The target was the Pcc1-like subunit of the KEOPS complex from Euryarchaeota.

Target sequence: MIKMDRKIKLKIYTPNKDIVYKALKMEIDSAPYKKTSTIFENNEDFLYLQISSKDLSALRGTFNSYMNWLKVIMENLDE

Starting nanobody, numbered sequentially along the chain: QVQLVESGGGLVQAGGSLRLSCAASGFTSSIYQMWWYRQAPGKEREWVAAITSDDGRTWYADSVKGRFTISRDNAKNTVYLQMNSLKPEDTAVYYCNVIAADPYGGPASYWGQGTQVTVSA

This is the structural model for those sequences.
């Protein structure tokens, strides 16, 4: 029996959409997948980020890691 | 003891070329990304180019695409910016930036002191 995935879904609005996408995407693609699954898309008006996991601690850890990355990237861009 | 030291700036005529270097030292953790920014007098800081440390993926601001090339030498922890077809509007202080792991495991940003590029008409 597979537990139902828990999901966090975010829309990220930034004036620097393309560079924020590229910088975070590069880190998402470099991290080994273990207990979480990530969807990250560069849409017309926003960046879409979805994190899914059956493990709530893994879900929180992955979310916090991505938020730390967004903070650093956006600060570099004077946001 | 983390240091970023830019070099290679100078005065050049429009149409000319310069190659900037940024040597990173004192990093005991992984470097994730290396960036170039510039700031002209009286203007906001502007992103120019970036490269990933692991596999060398690059991306550029529209204003420099086709004229500037970012590259790296991982053995030396050094990033370069080859600037061709320089224009007076490229005049700025150019800053190196590194995103690397801090002692607590999260990403942190580190900045150099900058190198002046002046492009005369």
């Amino acid at each position: 029996m597979i537990k139902m995935d828990r999901k966090i879904k975010l829309k990220i609005y930034t004036p620097n959409k393309d560079i924020v996408y590229k910088a975070l995407k590069m880190e998402i693609d470099s991290a080994p997948y273990k207990k979480t699954s990530t969807i990250f898309e560069n849409n017309e008006d926003f960046l879409y980020l979805q994190i899914s996991s059956k493990d709530l601690s893994a879900l929180r850890g992955t979310f916090n890691s991505y938020m730390n990355w967004l903070k650093v990237i956006m600060e570099n861009l004077d946001e | 003891q983390v240091q970023l030291v830019e070099s290679g700036g100078g005065l050049v005529q429009a149409g000319g070329s310069l190659r900037l270097s940024c040597a990173a030292s004192g990093f005991t953790s992984s470097i994730y990304q290396m960036w170039w920014y510039r700031q002209a007098p009286g203007k906001e800081r502007e992103w120019v180019a970036a490269i990933t440390s692991d596999d060398g993926r690059t991306w550029y601001a529209d204003s420099v695409k086709g004229r500037f090339t970012i590259s790296r030498d991982n053995a030396k922890n050094t990033v370069y910016l080859q600037m061709n077809s320089l224009k007076p509007e490229d005049t700025a202080v150019y800053y190196c930036n590194v995103i690397a792991a801090d002692p607590y495991g999260g990403p942190a940003s580190y900045w150099g002191q900058g190198t002046q590029v002046t492009v005369s008409a």

Every structure and outcome here was computed by a predictive model, and none was measured in an experiment.

The first candidate changed S to R at position 109, in CDR3, where the serine hydrogen-bonded to the target's N76. It scored far below its parent, the best design up to that point and here the starting nanobody. The arginine kept the hydrogen bond, lay against target residues V72, E75 and N76, and formed a salt bridge with E75. However, the binder's R45 and W111 both lost contacts with N76, suggesting that the long side chain disturbed the neighboring framework.

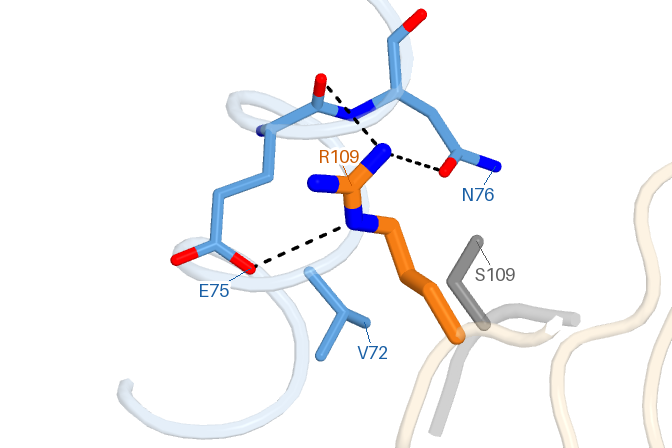
S to R at position 109, with the old side chain in gray, the new one in orange, and target residues V72, E75 and N76 in blue. Here and below, any dashes link polar atoms that lie close in one sampled model; the discussion ignores those that don't recur across predictions.

In CDR2, D to E at position 54 lengthened an acidic side chain that hydrogen-bonded to the target's S30. The modelled interface was essentially unchanged in quality, and the parent was kept. The glutamate found no stable partner, while the binder's Q33 gained a hydrogen bond to the target's E27. Either the bond to S30 contributed little or the new one made up for it.

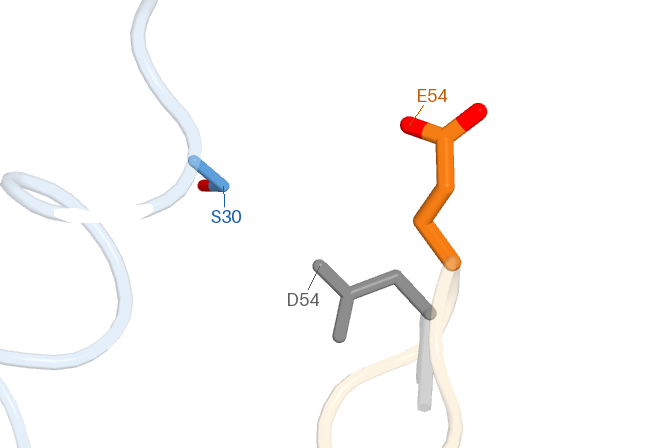
D to E at position 54, shown with the target's S30.

The proline in CDR3 rested against the target's N68, W69 and V72. Changing P to Y at position 107 was computed to be unfavorable. The tyrosine retained that packing and added a hydrogen bond to the target's S65, so the contacts did not explain the loss. The bulky ring may have been awkward to accommodate against this helix.

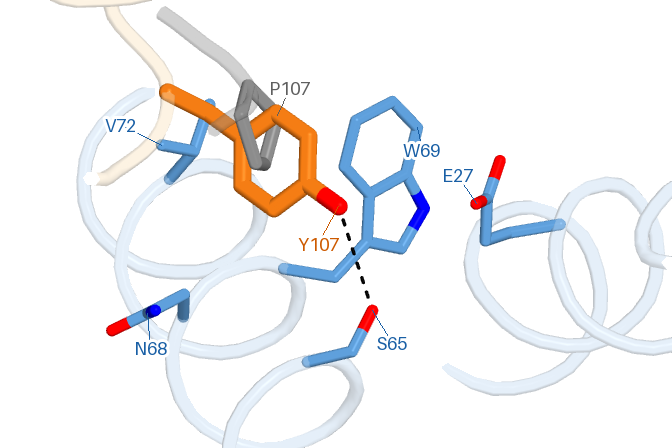
P to Y at position 107, with target residues E27, S65, N68, W69 and V72.

The next substitution, W to F at position 35, shrank a CDR1 aromatic residue that sat against the target's A23. It was expected to reduce affinity sharply, and the nanobody could no longer be placed on the target with confidence. No new contacts could be read, but the larger indole ring probably filled space that phenylalanine could not.

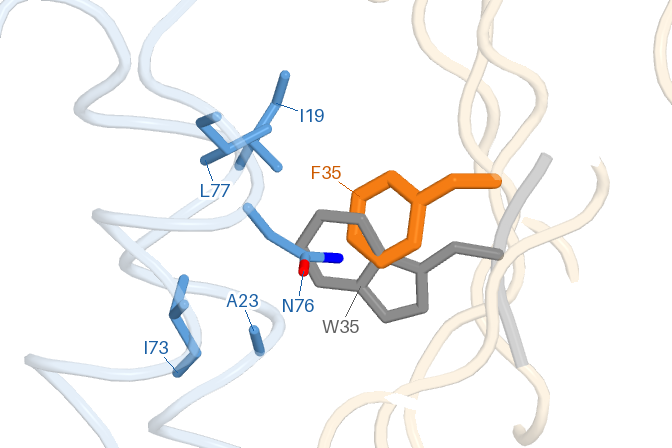
W to F at position 35, with target residues I19, A23, I73, N76 and L77.

Another candidate changed P to E at position 107, putting a negative charge where the proline met the target's N68, W69 and V72. The modelled interface deteriorated severely, leaving no reliable binding arrangement. A plausible cause was the cost of stripping water from a carboxylate beside the nonpolar tryptophan and valine.

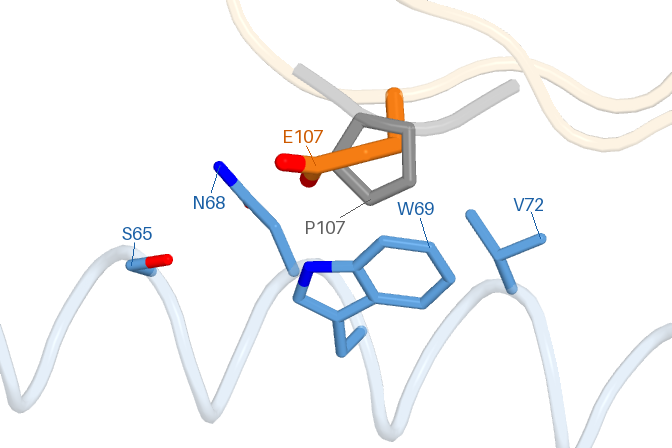
P to E at position 107, with target residues S65, N68, W69 and V72.

Two CDR2 substitutions came together, R to I at position 57 and W to F at position 59. The arginine had hydrogen-bonded to the backbone of the target's M26, and the tryptophan had covered its K22, A23 and M26. The pair scored below the parent. Both new side chains touched the target's K22 and neither reached M26, with the phenylalanine also meeting D18 and I19. Across the interface, the binder's R45 lost its bond to the backbone of the target's N76. The nanobody seemed to have shifted, though neither substitution could be blamed alone.

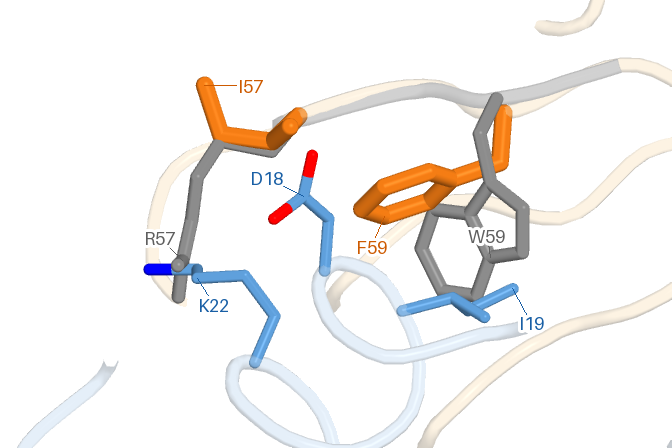
R to I at position 57 and W to F at position 59, with the old binder laid onto the new pose beside target residues D18, I19 and K22.

P to K at position 107 placed a positive charge at the proline's contact with the target's N68, W69 and V72. This candidate scored about level with the parent and was not adopted. The lysine touched the same residues, and the binder's Q33 gained packing and a hydrogen bond with the target's E27. Lysine's hydrocarbon stem could presumably stand in for the proline ring while its charge stayed in water, so the ring itself appeared dispensable.

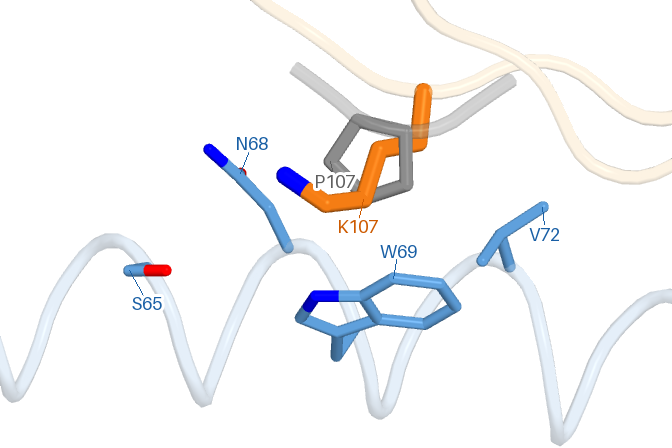
P to K at position 107, with target residues S65, N68, W69 and V72.

D to N at position 54 was then combined with I to V at position 99. The aspartate had bonded to the target's S30, and the CDR3 isoleucine had pressed against its W69 and V72. The combination was expected to reduce affinity. The asparagine made no lasting contact, while the valine reached the same partners with one carbon fewer. Either change could have been responsible, and new hydrogen bonds from the binder's Q33 and Y37 to the target's E27 and N76, respectively, did not compensate.

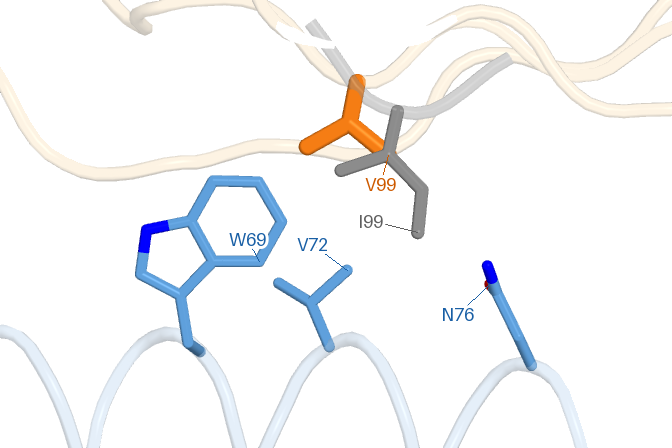
I to V at position 99, with target residues W69, V72 and N76.

Within CDR3, I to T at position 99 was paired with A to G at position 108. The isoleucine had lain against the target's W69 and V72, whereas the alanine only grazed V72. The result was computed to be strongly unfavorable, and no trustworthy model of the complex emerged. Threonine would bring a hydroxyl to a nonpolar patch and glycine could loosen the loop, but their effects could not be separated.

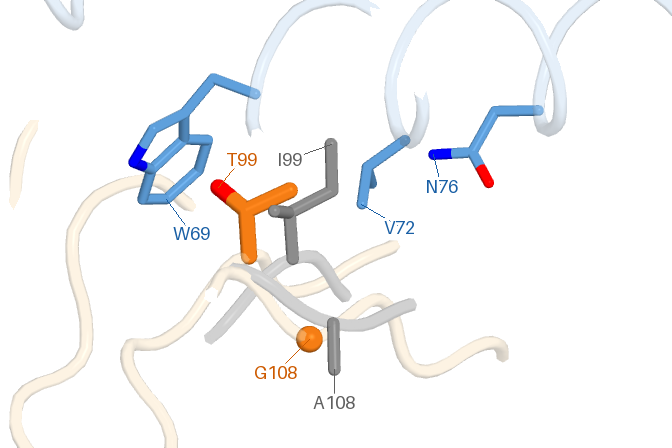
I to T at position 99 and A to G at position 108, with target residues W69, V72 and N76.

I to L at position 99 altered only the branching of the side chain that met the target's W69 and V72. The modelled interface deteriorated. Leucine still touched W69 but no longer packed against V72, and the binder's K65 came close to the like-charged K22 of the target. Shape seemed to matter at this position as well as hydrophobicity.

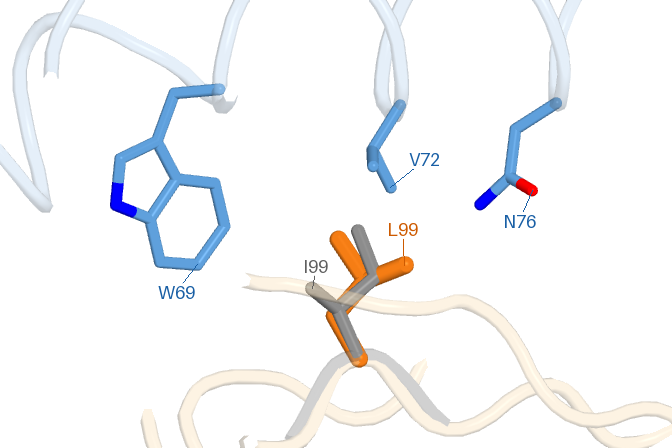
I to L at position 99, with target residues W69, V72 and N76.

The next candidate carried W to Y at position 59 and N to T at position 97. The tryptophan had spanned the target's K22, A23 and M26, and the CDR3 asparagine had hydrogen-bonded to its N76. It scored below the parent. The tyrosine kept K22 and M26 but lost A23, and the threonine merely brushed N76. Each substitution gave up a contact, so both may have contributed.

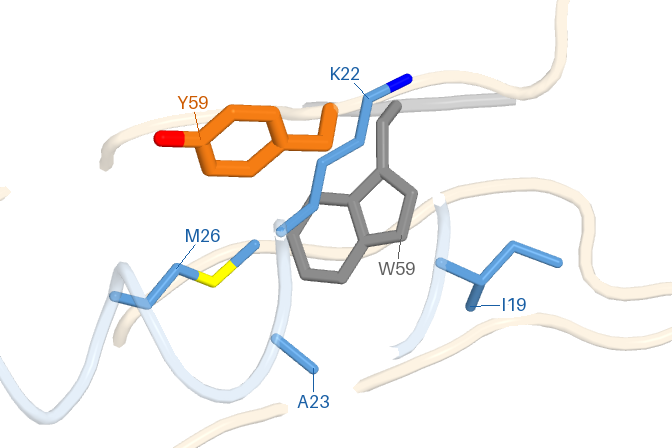
W to Y at position 59, with target residues I19, K22, A23 and M26.

Q to R at position 33 came with P to L at position 107. The CDR1 glutamine had bonded to the backbone of the target's A23 and touched W69, and the proline had met the target's N68, W69 and V72. Together they were computed to be unfavorable. Leucine preserved the proline's contacts, while arginine stayed against W69, formed a salt bridge with the target's E27 and hydrogen-bonded to its S30. The lost backbone bond to A23, or a poorer fit of leucine in the loop, may have outweighed these gains.

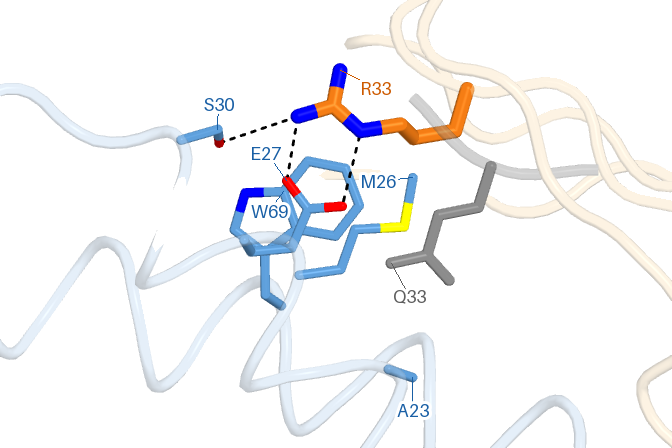
Q to R at position 33, with target residues A23, M26, E27, S30 and W69.

Also in CDR1, Y to R at position 32 replaced a ring that leaned on the target's W69. This substitution was expected to enhance affinity, and the candidate became the new parent. The arginine kept the W69 contact and added a salt bridge with the target's E27 and a hydrogen bond to its S30. The binder's Q33 also bonded to E27, although its R57 let go of the backbone of the target's M26. Arginine had reached the same partners from position 33, so the advantage here may have been engaging them with the glutamine still in place.

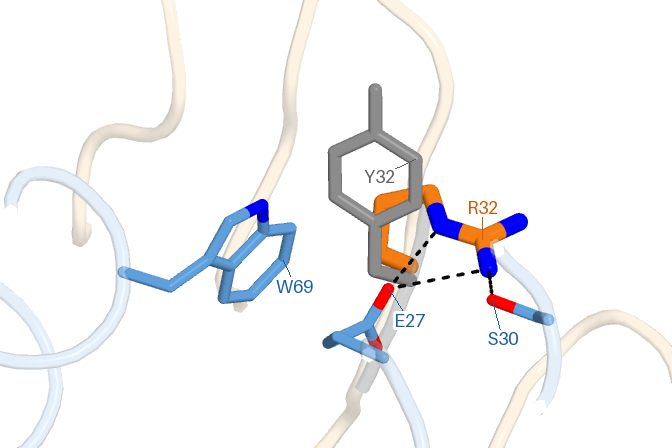
Y to R at position 32, with target residues E27, S30 and W69.

In this parent, the binder's R57 lay against the target's M26 and formed a salt bridge with its D29. With R to F at position 57, the modelled interface deteriorated. The phenylalanine met the target's K22 instead, the binder's W59 lost its own contact with that lysine, and the bond from binder Q33 to target E27 disappeared. Nonpolar packing was apparently a poor exchange for the arginine's reach and polar tip.

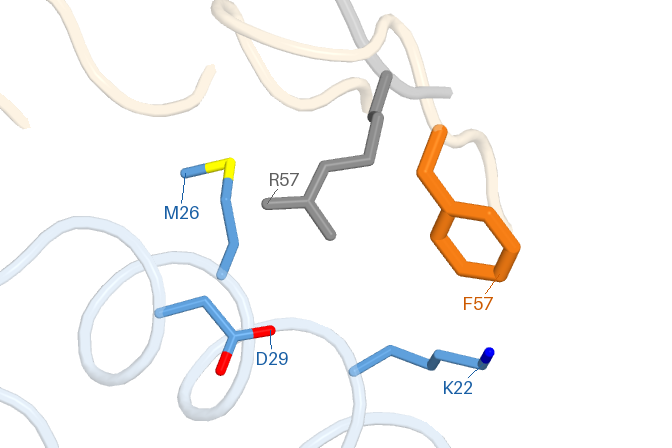
R to F at position 57, with target residues K22, M26 and D29.

I to V at position 99 was next made alone, trimming the side chain that contacted the target's W69 and V72. The candidate scored below the parent. Valine still touched both residues but probably filled the space less snugly. This suggested that it had also contributed to the earlier loss when paired with asparagine at position 54.

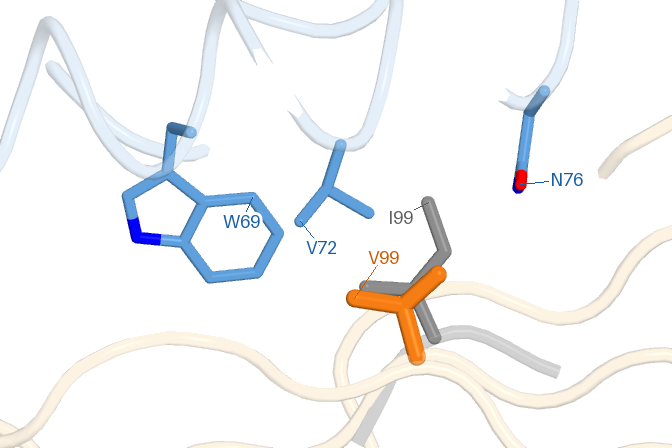
I to V at position 99, beside the target's W69, V72 and N76.

Another pair was R to N at position 32 and P to R at position 107. The original arginine had engaged the target's E27, S30 and W69, and the proline its N68, W69 and V72. The pair was expected to reduce affinity. The asparagine retained only W69, and the new arginine touched W69 and V72 but not N68. Losing the salt bridge to E27 was a likely cause, though this candidate did not isolate it.

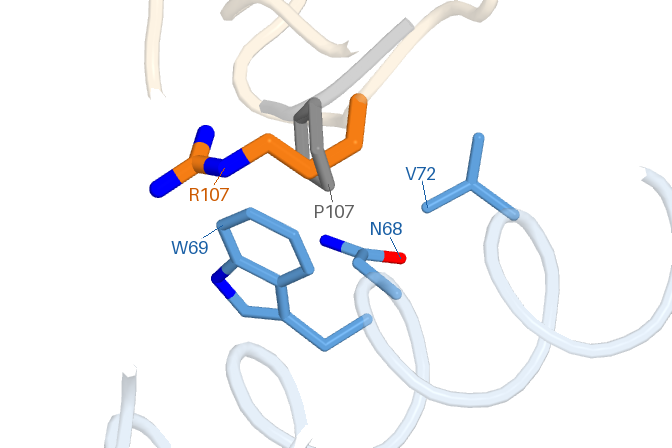
P to R at position 107, with target residues N68, W69 and V72.

S to L at position 109 exchanged the serine that hydrogen-bonded to the target's N76 for a nonpolar residue. It was computed to be unfavorable. Leucine settled against the target's V72 and N76 without the hydrogen bond, and the binder's W35 lost contact with the target's I19. Since arginine had kept that bond and still fared badly, small size seemed to matter here, perhaps along with the hydroxyl.

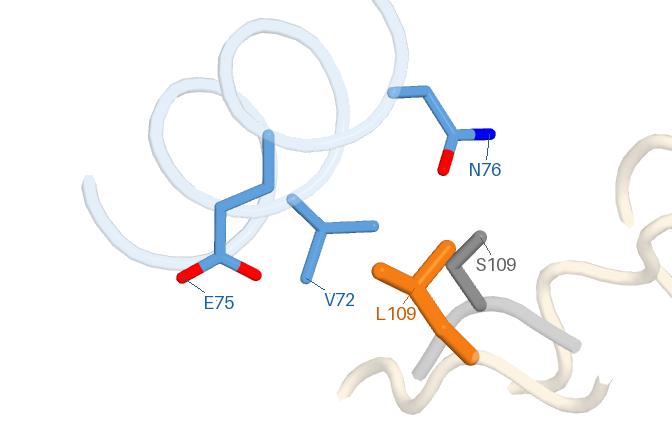
S to L at position 109, with target residues V72, E75 and N76.

R to Y at position 57 put a hydroxyl-bearing ring in place of the arginine that contacted the target's M26 and D29. This candidate scored below the parent. Tyrosine packed against the target's K22, and the salt bridge between the binder's R45 and the target's D78 was lost. Isoleucine, phenylalanine and tyrosine had all traded M26 for K22, suggesting that arginine helped hold CDR2 in register along the target helix.

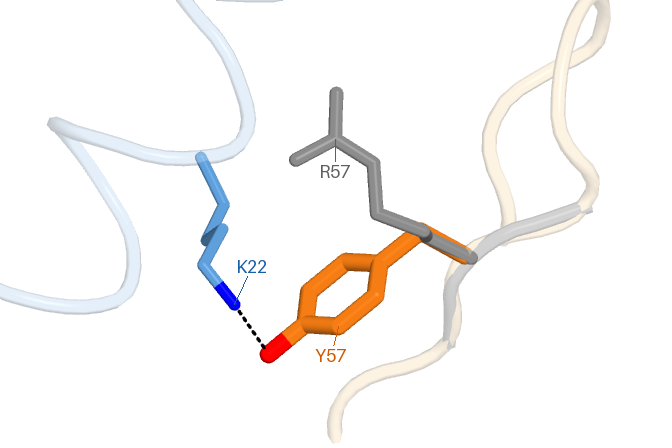
R to Y at position 57, with the old binder laid onto the new pose beside the target's K22.

P to K at position 107 was combined with A to H at position 108. The proline had rested on the target's N68, W69 and V72, and the alanine had made only glancing contact with V72. The modelled interface improved, and both substitutions were carried forward. Lysine kept the proline's partners and histidine hardly touched V72, so the local contacts did not explain the gain. Elsewhere, the binder's Q33 gained packing on the target's E27, its W35 traded target I19 for N76, and its R57 regained the bond to the target's M26 backbone, while its R32 lost the bond to target S30. A small resettling of the interface may have been responsible. Lysine alone had been neutral, but in a different parent, so histidine could not be given sole credit.

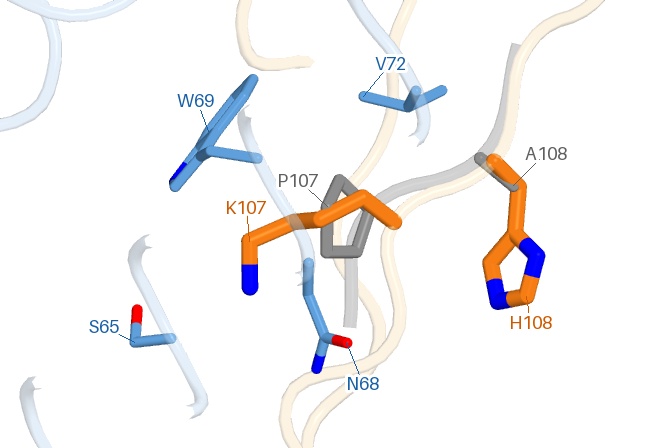
P to K at position 107 and A to H at position 108, with target residues S65, N68, W69 and V72.

That candidate was the best overall, carrying Y to R at position 32, P to K at position 107 and A to H at position 108. It scored above the starting nanobody, and its interface was predicted with moderate confidence.

Final sequence: QVQLVESGGGLVQAGGSLRLSCAASGFTSSIRQMWWYRQAPGKEREWVAAITSDDGRTWYADSVKGRFTISRDNAKNTVYLQMNSLKPEDTAVYYCNVIAADPYGGKHSYWGQGTQVTVSA

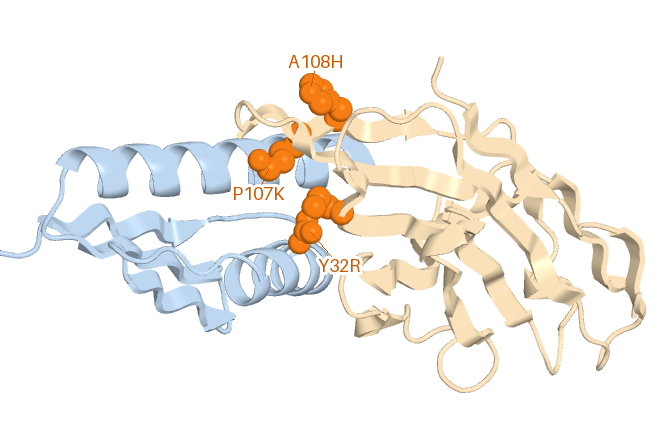
The whole final complex, with the target in pale blue, the binder in pale orange and the side chains that differ from the start as orange spheres.

Overall, the predictions favored a closely fitted nonpolar core against the target's helices, bordered by polar contacts. In the binder, that meant tryptophan at position 35 against the target's A23, N76 and L77, and isoleucine at position 99 against its W69 and V72. Tryptophan at position 59, covering the target's K22, A23 and M26, also seemed preferable, although it was only replaced in pairs. The binder's Y37, R45, W47, T52 and W111 contributed contacts but were never varied.

Around the core, the predictions favored arginine at position 32 to pair with the target's E27, and arginine at position 57 beside its M26. Toward the target's N76, they favored the small serine at position 109. Glutamine at position 33 and asparagine at position 97 made hydrogen bonds that looked worth keeping, again on paired evidence only. Position 54 tolerated either acidic residue, and position 107 accepted proline or lysine, with lysine next to histidine at position 108 in the best design.

The computed results argued against shrinking or reshaping the core side chains, and against glutamate or tyrosine at position 107, bulky residues at position 109 and aromatic rings at position 57. Added contacts alone were a poor guide, since several candidates gained a hydrogen bond or salt bridge and still scored below their parent.